The site on the transcriptional regulator MraZ from Azospirillaceae poses a mixed chemical problem. Acidic side chains and exposed loop backbone call for polar partners, while a tyrosine and several small residues offer patches of surface to cover. A binder has to serve both kinds of chemistry from one face.

Target sequence: MAVFLSTYLNKVDKKGRVSVPSQFRTVLAKQSPEGTATGLVVFRSLQFSALEACSPEHMEKLAADLEQMDISAEERDLYEMTIFGDSVQLPVDGDGRILLPQDLMDYAGITEQASFVGRSKTFQIWEPGAYQARVEEARAQSRASGISLSSISSARRAAASPSKD

Starting minibinder, 72 residues: MSKKEVKKIYKESLKEQKKAIKEGAKISELNRLVLKFREKGNKAYGNRKLYKLFAKYNRKLIKKSNKYQKQQ

Folding the sequences together gives this model.
Amino acid sequence: MAVFLSTYLNKVDKKGRVSVPSQFRTVLAKQSPEGTATGLVVFRSLQFSALEACSPEHMEKLAADLEQMDISAEERDLYEMTIFGDSVQLPVDGDGRILLPQDLMDYAGITEQASFVGRSKTFQIWEPGAYQARVEEARAQSRASGISLSSISSARRAAASPSKD
Amino acid sequence: MSKKEVKKIYKESLKEQKKAIKEGAKISELNRLVLKFREKGNKAYGNRKLYKLFAKYNRKLIKKSNKYQKQQ
């Protein structure tokens, strides 16, 4: 399974055109059905002043996951409105670029540069200064919270040997 | 919230930004100030006129922060 790794900084032109990192385009292509054009879906992050980005196939998985959530009708409507209703599907052109709508750029504060941030199954698009501020905050929170690589390994062992009963 | 309130918030944010620059603040502090203003604007997303005004002001704050950053 291919994942989105690393952070890449690309220039945004005056029209809002920006290159999607080739490494991310490779992952998107692997997630696309054979014989179809590589697609990209972008929506506003619920947690951050940033954009979430993923393949249309991943959006289908999100929709299926939402259907399985035990939540109220009101909460479901909010998820559907903010994630699916507010999303845009952007074509990736022959040069590997997308055209970010101004409303999305304004939400994330993107002007001259954008940081493309791998988040495993998806990626995010950030204004670089905002991303740097988030990185600093996240590292401080990580030390306070005690997350670790060993915790991930322990979770994998627990999942392979379900002893929680 | 009104357009007058948005302008007042912007003026306060600009004053904070100018003070931080004068005091030689780190780029990270300037990034946090600009982000704080953007987050307030994003809470107004459902009001198109107010949101556009916030977005306009936010672009001005970013431009000033970028100019300072290039001078470092």
């Amino acid at each position: 399974m291919a994942v989105f790794l690393s952070t890449y900084l690309n220039k945004v032109d005056k029209k809002g055109r920006v290159s999607v990192p080739s490494q991310f385009r490779t992952v998107l292509a692997k997630q696309s059905p054979e014989g179809t054009a590589t697609g990209l879906v972008v929506f506003r992050s619920l947690q951050f002043s940033a954009l979430e980005a993923c393949s249309p196939e991943h959006m289908e998985k999100l929709a299926a996951d939402l259907e399985q959530m035990d939540i109220s009708a009101e909460e479901r409507d909010l998820y559907e409105m903010t994630i699916f209703g507010d999303s845009v599907q952007l074509p990736v052109d022959g040069d590997g670029r997308i055209l970010l709508p101004q409303d999305l750029m304004d939400y994330a504060g993107i002007t001259e540069q954008a940081s493309f941030v791998g988040r495993s199954k998806t990626f995010q698009i950030w204004e670089p200064g905002a991303y740097q501020a988030r990185v600093e905050e996240a590292r401080a929170q990580s030390r306070a919270s005690g997350i670790s690589l060993s915790s991930i390994s322990s979770a994998r062992r627990a999942a392979a040997s379900p002893s929680k009963d | 919230m009104s357009k007058k309130e948005v302008k007042k918030i912007y003026k306060e944010s600009l004053k904070e930004q100018k003070k931080a620059i004068k005091e030689g603040a780190k780029i990270s502090e300037l990034n946090r100030l600009v982000l704080k203003f953007r987050e307030k604007g994003n809470k107004a997303y459902g009001n198109r006129k107010l949101y556009k005004l916030f977005a306009k002001y936010n672009r001005k704050l970013i431009k000033k922060s970028n100019k300072y950053q290039k001078q470092q």

All structures and outcomes here are predictions, with no measured affinities behind them.

In the starting design, the binder's helix 2 places N31, L35, R38 and N42 along target G129, A130, S49 and the stretch from Y107 to G109. Binder Y45, in the following loop, reaches target R44 and D86. Helix 3 sets Y51, A55, R59 and I62 against the target segment from D106 to T111. Every change is made in the binder, and each candidate is compared with the reference, the best design up to that point.

The first candidate, L35Y/R59N, ranks far lower than the start. In the reference, L35 rests on target A130 and R59 forms a salt bridge with target D106. Tyrosine may be too bulky for the first spot, and asparagine is too short and lacks the charge to reproduce the second. The candidate has no reliable bound structure, so neither explanation can be singled out.

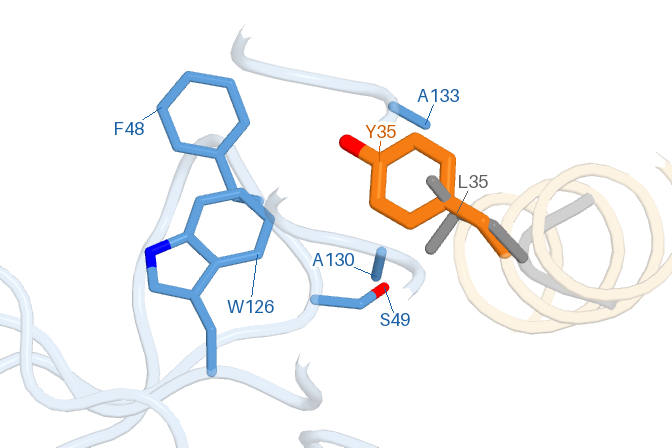
L35Y beside target F48, S49, A130 and A133, with the old side chain in gray, the new one in orange and target residues in blue. Dashes in these pictures mark polar contacts in a single prediction; some don't hold up in repeat predictions, and the text doesn't count them.

With Y51L in helix 3, predicted affinity decreases sharply. The tyrosine hydrogen-bonds to the backbone of target Y107, whereas the leucine variant cannot be placed on the target with confidence. Leucine removes both the hydroxyl and the flat aromatic ring, and this comparison alone does not separate the two losses.

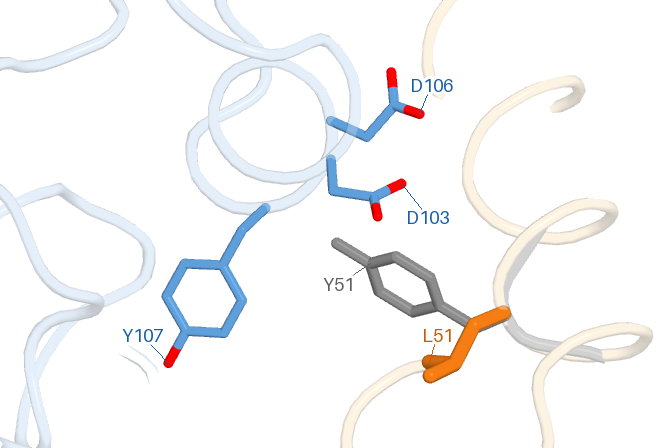
Y51L laid onto the reference pose, near target D103, D106 and Y107.

At the same position, Y51F ranks higher and becomes the reference. The backbone hydrogen bond disappears, and the ring now lies against target D106 and Y107. Taken with the leucine result, this suggests that the aromatic ring is the useful part. The hydroxyl may cost more to strip of water than its hydrogen bond returns.

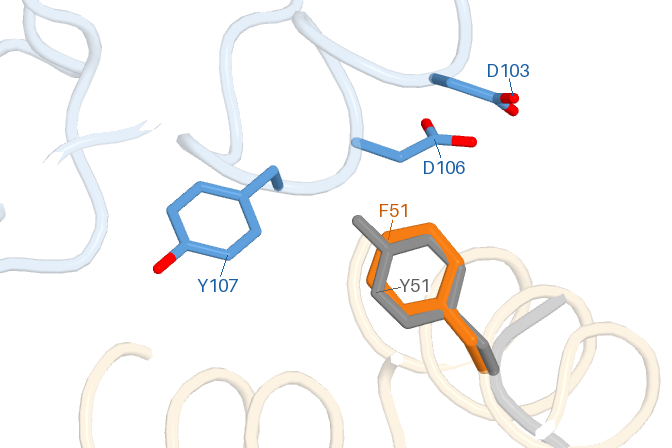
Y51F with target D103, D106 and Y107.

E39Q/N66D is computed to be strongly unfavorable. Both original residues are marginal to the interface: E39 on helix 2 grazes target S49, and N66 on helix 3 just reaches target T111 and E112. Such light contacts do not explain the size of the loss, and the candidate's binding mode is uncertain. Repulsion between the new aspartate and target E112 is plausible, but the change is not tested alone.

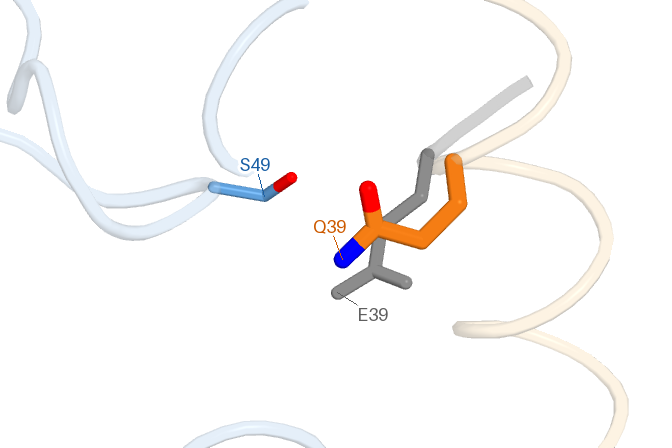
E39Q overlaid on the reference pose, next to target S49.

The Y45Q/F51E candidate is expected to be a much weaker binder. Y45 normally hydrogen-bonds to target R44 and leans against it, while F51 covers target D106 and Y107. No dependable complex emerges once both rings are gone. Glutamate at position 51 would also bring negative charge close to target D106, a likely penalty, though either change could contribute.

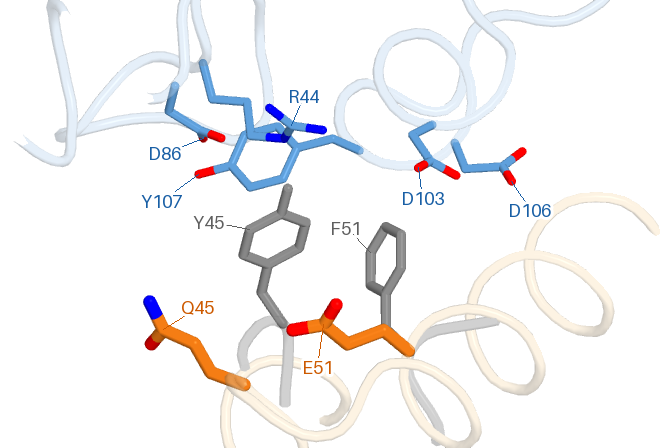
Y45Q/F51E laid onto the reference pose, with target R44, D86, D103, D106 and Y107.

Predicted affinity is far lower for N31L. This helix 2 asparagine sits against target G129, and the leucine variant settles into no convincing bound arrangement. Glycine has no side chain, so a residue facing it meets the polar backbone at close range. A compact amide probably suits that approach better than a branched hydrocarbon does.

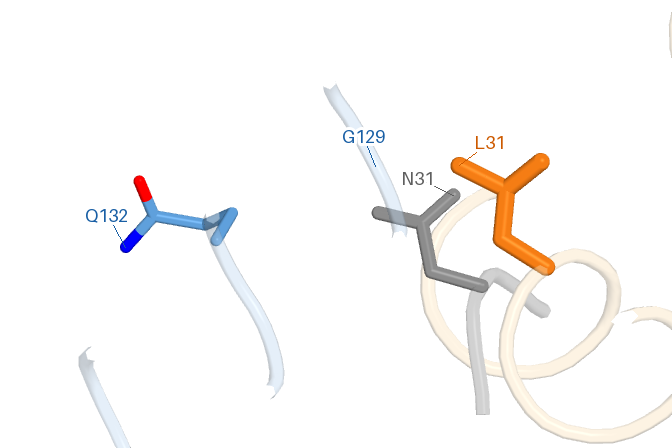
N31L beside target G129 and Q132.

S65R increases predicted affinity by a large margin and joins F51 in the reference. Serine at this helix 3 position has no consistent contact with the target, but arginine is long enough to form a salt bridge with target E127. Binder R38 also picks up a hydrogen bond to the backbone of target A108. The likely advantage is a new charge pair that sacrifices no contact at position 65.

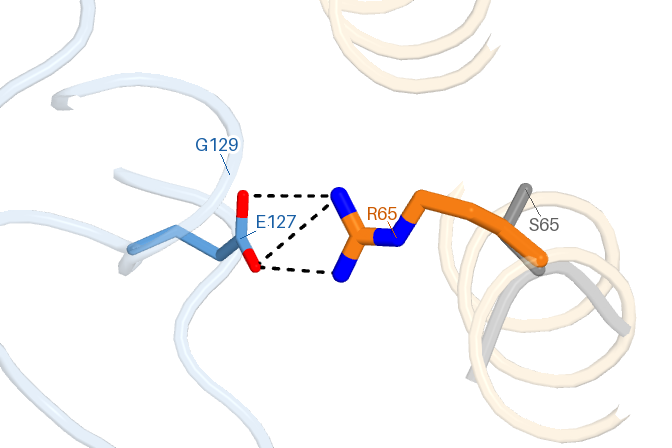
S65R with target E127 and G129.

Combining two changes as N42L/I62Y gives a candidate that ranks far lower. N42 hydrogen-bonds to target S49 and the backbone of Y107, while leucine only presses against target F48, S49 and Y107. I62 covers target G109 and T111, but tyrosine there meets E127 instead. Added contacts elsewhere, including binder L35 against target A133 and R134, do not compensate. Polar groups left without partners, a poorer fit at position 62, or both may be responsible.

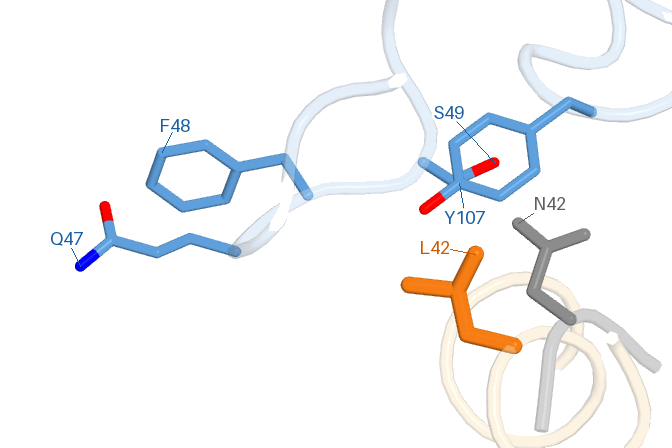
N42L among target Q47, F48, S49 and Y107.

A20M/R38Q is computed to be favorable, and both changes are carried forward. R38 touches target A108 and G109 and hydrogen-bonds to the A108 backbone. Glutamine, whose amide can both donate and accept hydrogen bonds, engages the backbone of target S49, Y107 and A108. Binder N66 also gains a hydrogen bond to target E112. Position 20, in helix 1, has no lasting target contact in either form. Q38 therefore offers the more visible explanation, but an effect of M20 on the binder's fold cannot be excluded.

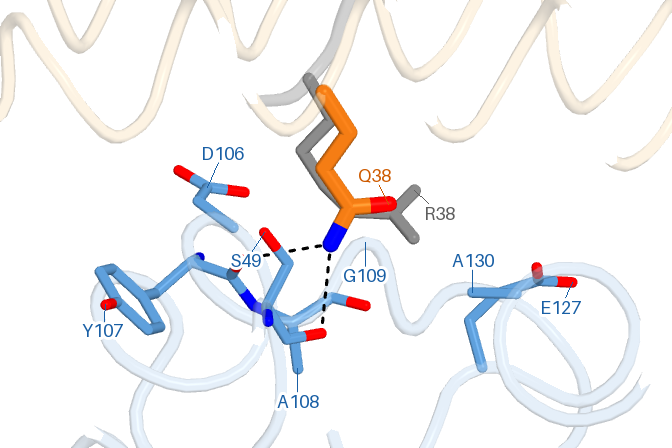
R38Q surrounded by target S49, Y107, A108, G109 and E127.

In the loop, Y45I leaves predicted affinity about the same, and the reference keeps its tyrosine. Isoleucine gives up both the hydrogen bond and the packing with target R44 but stays against target Y107. The R44 interaction thus appears dispensable when a hydrophobic side chain still covers the target's ring.

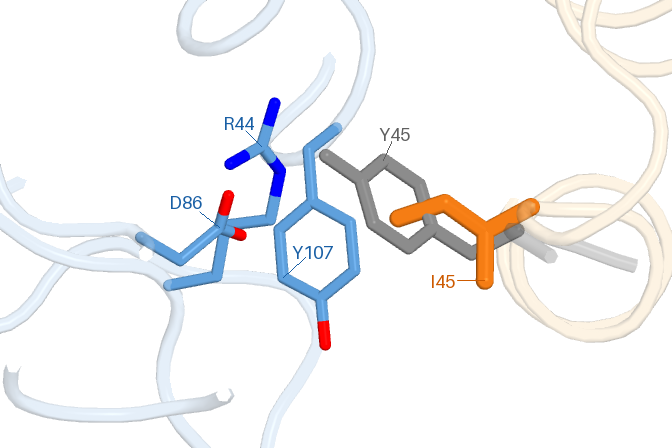
Y45I near target R44, D86 and Y107.

N66H ranks lower than the reference. Asparagine and histidine each hydrogen-bond to target E112, so the contacts do not account for the difference. The larger, more rigid ring may simply make that bond with less favorable geometry.

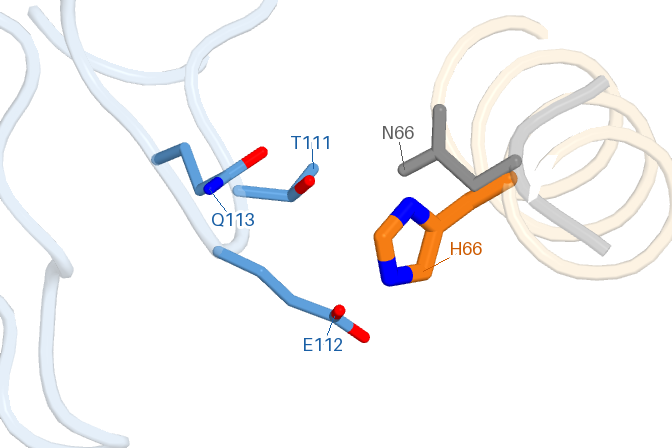
N66H alongside target T111, E112 and Q113.

Lengthening the amide with N42Q is computed to be roughly neutral, and the change is not kept. Glutamine still hydrogen-bonds to target S49 and Y107, although the Y107 bond is no longer to the backbone. Binder Q38 loses its bonds to the target backbone and instead bonds to S49 through its own backbone, while binder L35 gains contact with target A133 and R134. These gains and losses seem to cancel.

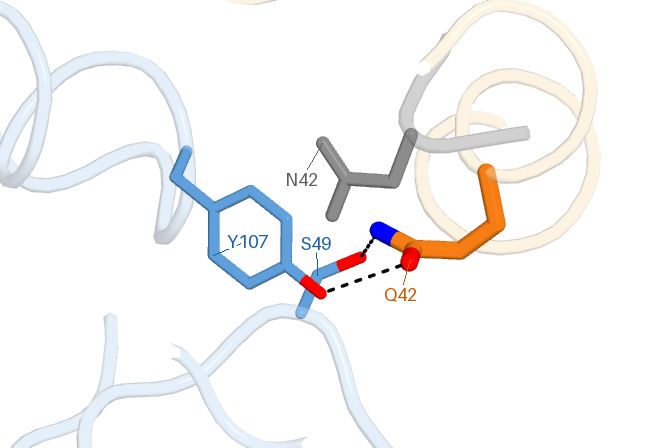
N42Q with target S49 and Y107.

For N42Q/Y45G, predicted affinity is much lower. Q42 maintains hydrogen bonds to target S49 and Y107, but G45 offers nothing in place of the tyrosine's contacts with target R44 and Y107. Because N42Q alone is neutral, the loss points to glycine, at least in this pairing. Unlike isoleucine, it withdraws the loop's packing against target Y107, and it may also make the loop too flexible.

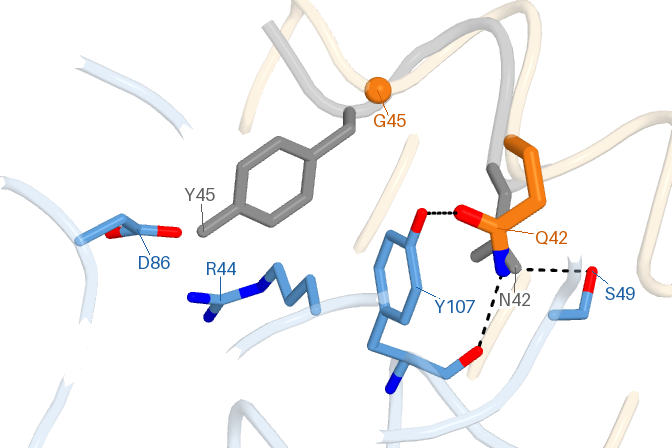
N42Q/Y45G beside target R44, S49, D86 and Y107.

L35V/R65L is expected to yield a far weaker binder. Valine preserves the contact with target A130, but leucine at position 65 loses the salt bridge to target E127 and finds no other partner. Binder Q38 trades its backbone bonds with target S49 and A108 for one with D106, and binder N66 lets go of target E112. Losing the charge pair is a likely cause given the S65R result, though the shorter valine may share the blame.

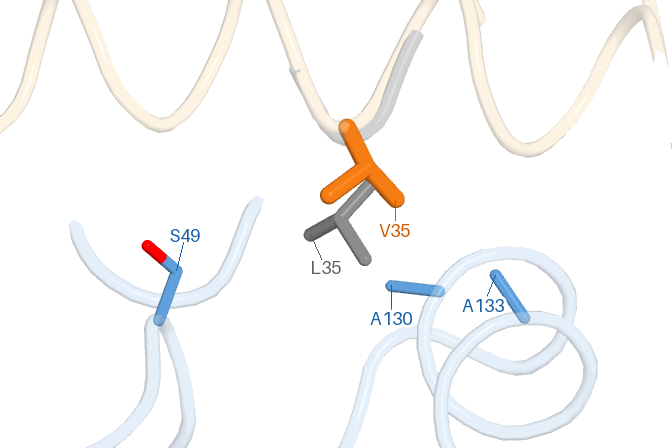
L35V near target S49, A130 and A133.

R32H, on helix 2, ranks about level with the reference and is not adopted. The arginine, which pairs with target E136 in the starting design, only brushes target A133 in the current reference. Histidine lies against target A133, E136 and E137, yet this broader contact at the edge of the site brings no evident benefit.

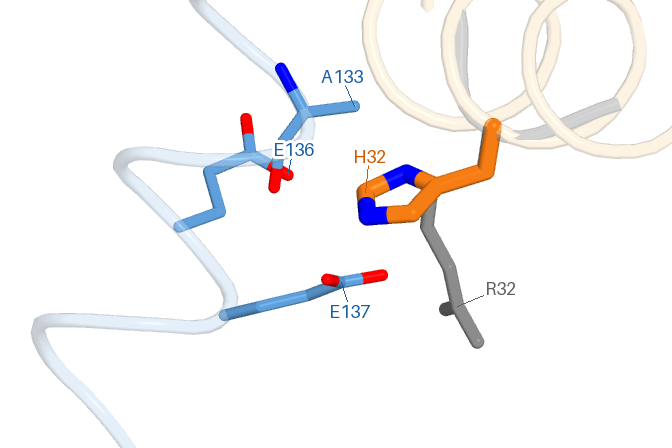
R32H with target A133, E136 and E137.

Predicted affinity decreases steeply with N31F/R59M. In the reference, N31 meets target G129, while R59 pairs with target D106 and rests on T111. The candidate's placement is too uncertain to assign new contacts. Phenylalanine could crowd the target backbone, in keeping with N31L, and methionine keeps much of arginine's length without its charge. Their separate costs remain unknown.

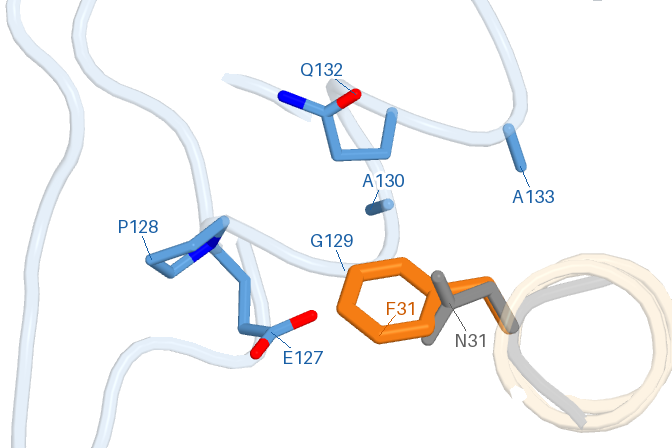
N31F superimposed on the reference pose, near target P128, G129, A130 and Q132.

The R32N candidate has essentially unchanged predicted affinity, so the reference stands. Asparagine skims target A133 just as arginine does, and the hydrogen bond from binder N66 to target E112 drops out without a clear penalty. Together with R32H, this suggests that position 32 needs neither length nor positive charge.

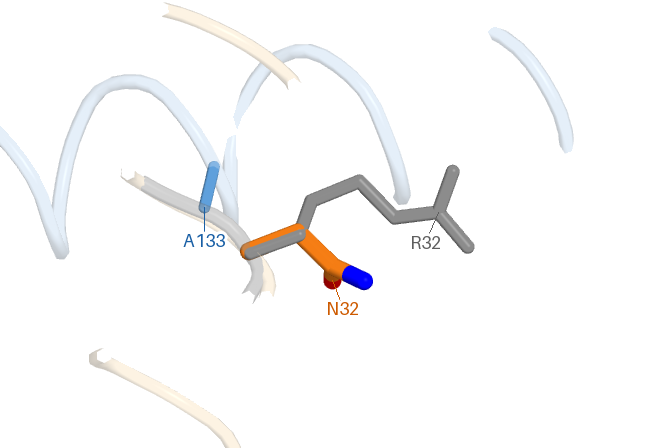
R32N next to target A133.

S28K/R48Y ranks about the same as the reference, and neither change is retained. On helix 2, lysine turns a glancing contact with target E136 into closer packing, without forming a salt bridge. On helix 3, tyrosine replaces the salt bridge between R48 and target D103 with a hydrogen bond and packing against the same aspartate. Both changes may be neutral, or their effects may offset each other.

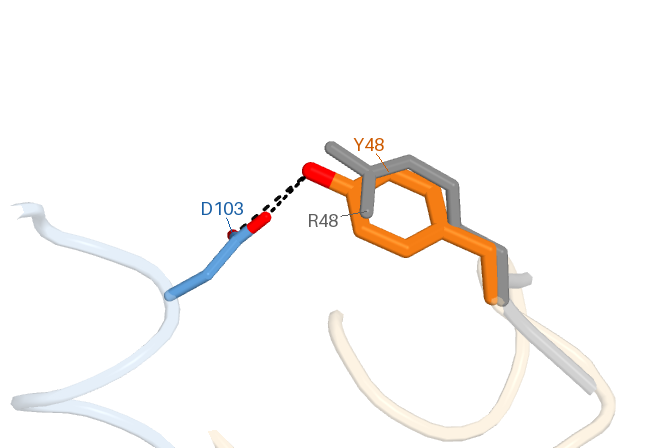
R48Y beside target D103.

The best design overall carries A20M/R38Q/Y51F/S65R. It ranks far higher than the start, and its interface is predicted with confidence.

Final sequence: MSKKEVKKIYKESLKEQKKMIKEGAKISELNRLVLKFQEKGNKAYGNRKLFKLFAKYNRKLIKKRNKYQKQQ

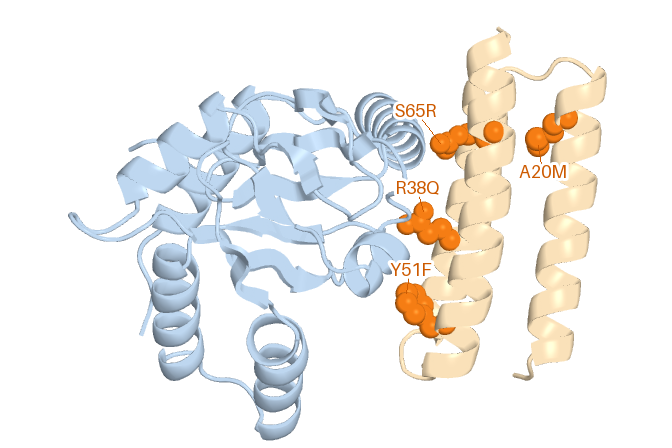
The final complex, with the target in pale blue, the binder in pale orange and the side chains that differ from the start as orange spheres.

The predictions favor a binder that surrounds target Y107 with amides and hydrophobic side chains. On helix 2, Q38 bonds to the target backbone at S49, Y107 and A108, although its benefit is seen only together with M20. Position 42 bridges target S49 and Y107 with either asparagine or glutamine. Position 51 prefers an aromatic ring, with phenylalanine ahead of tyrosine, and loop position 45 accepts tyrosine or isoleucine against target Y107.

Around this center, the predictions favor long, positive side chains on helix 3 facing the target's carboxylates. Binder R65 opposite target E127 has the clearest support. Binder R59, R48 and K70 pair with target D106, D103 and E112 respectively, but none is tested alone. Binder N31 against target G129 and N66 against target E112 are best left as small amides, and the aliphatic L35 and I62 are prudent to keep. Binder position 32, and perhaps 28 and 48, leave room for variation.

The changes to avoid, by these predictions, are a bulky hydrophobic residue at binder position 31, glycine at 45, leucine at 51 and histidine at 66. Paired changes also warn against removing the charge at 59 or 65, replacing the amide at 42 with a hydrocarbon, and placing new acidic groups beside the target's own.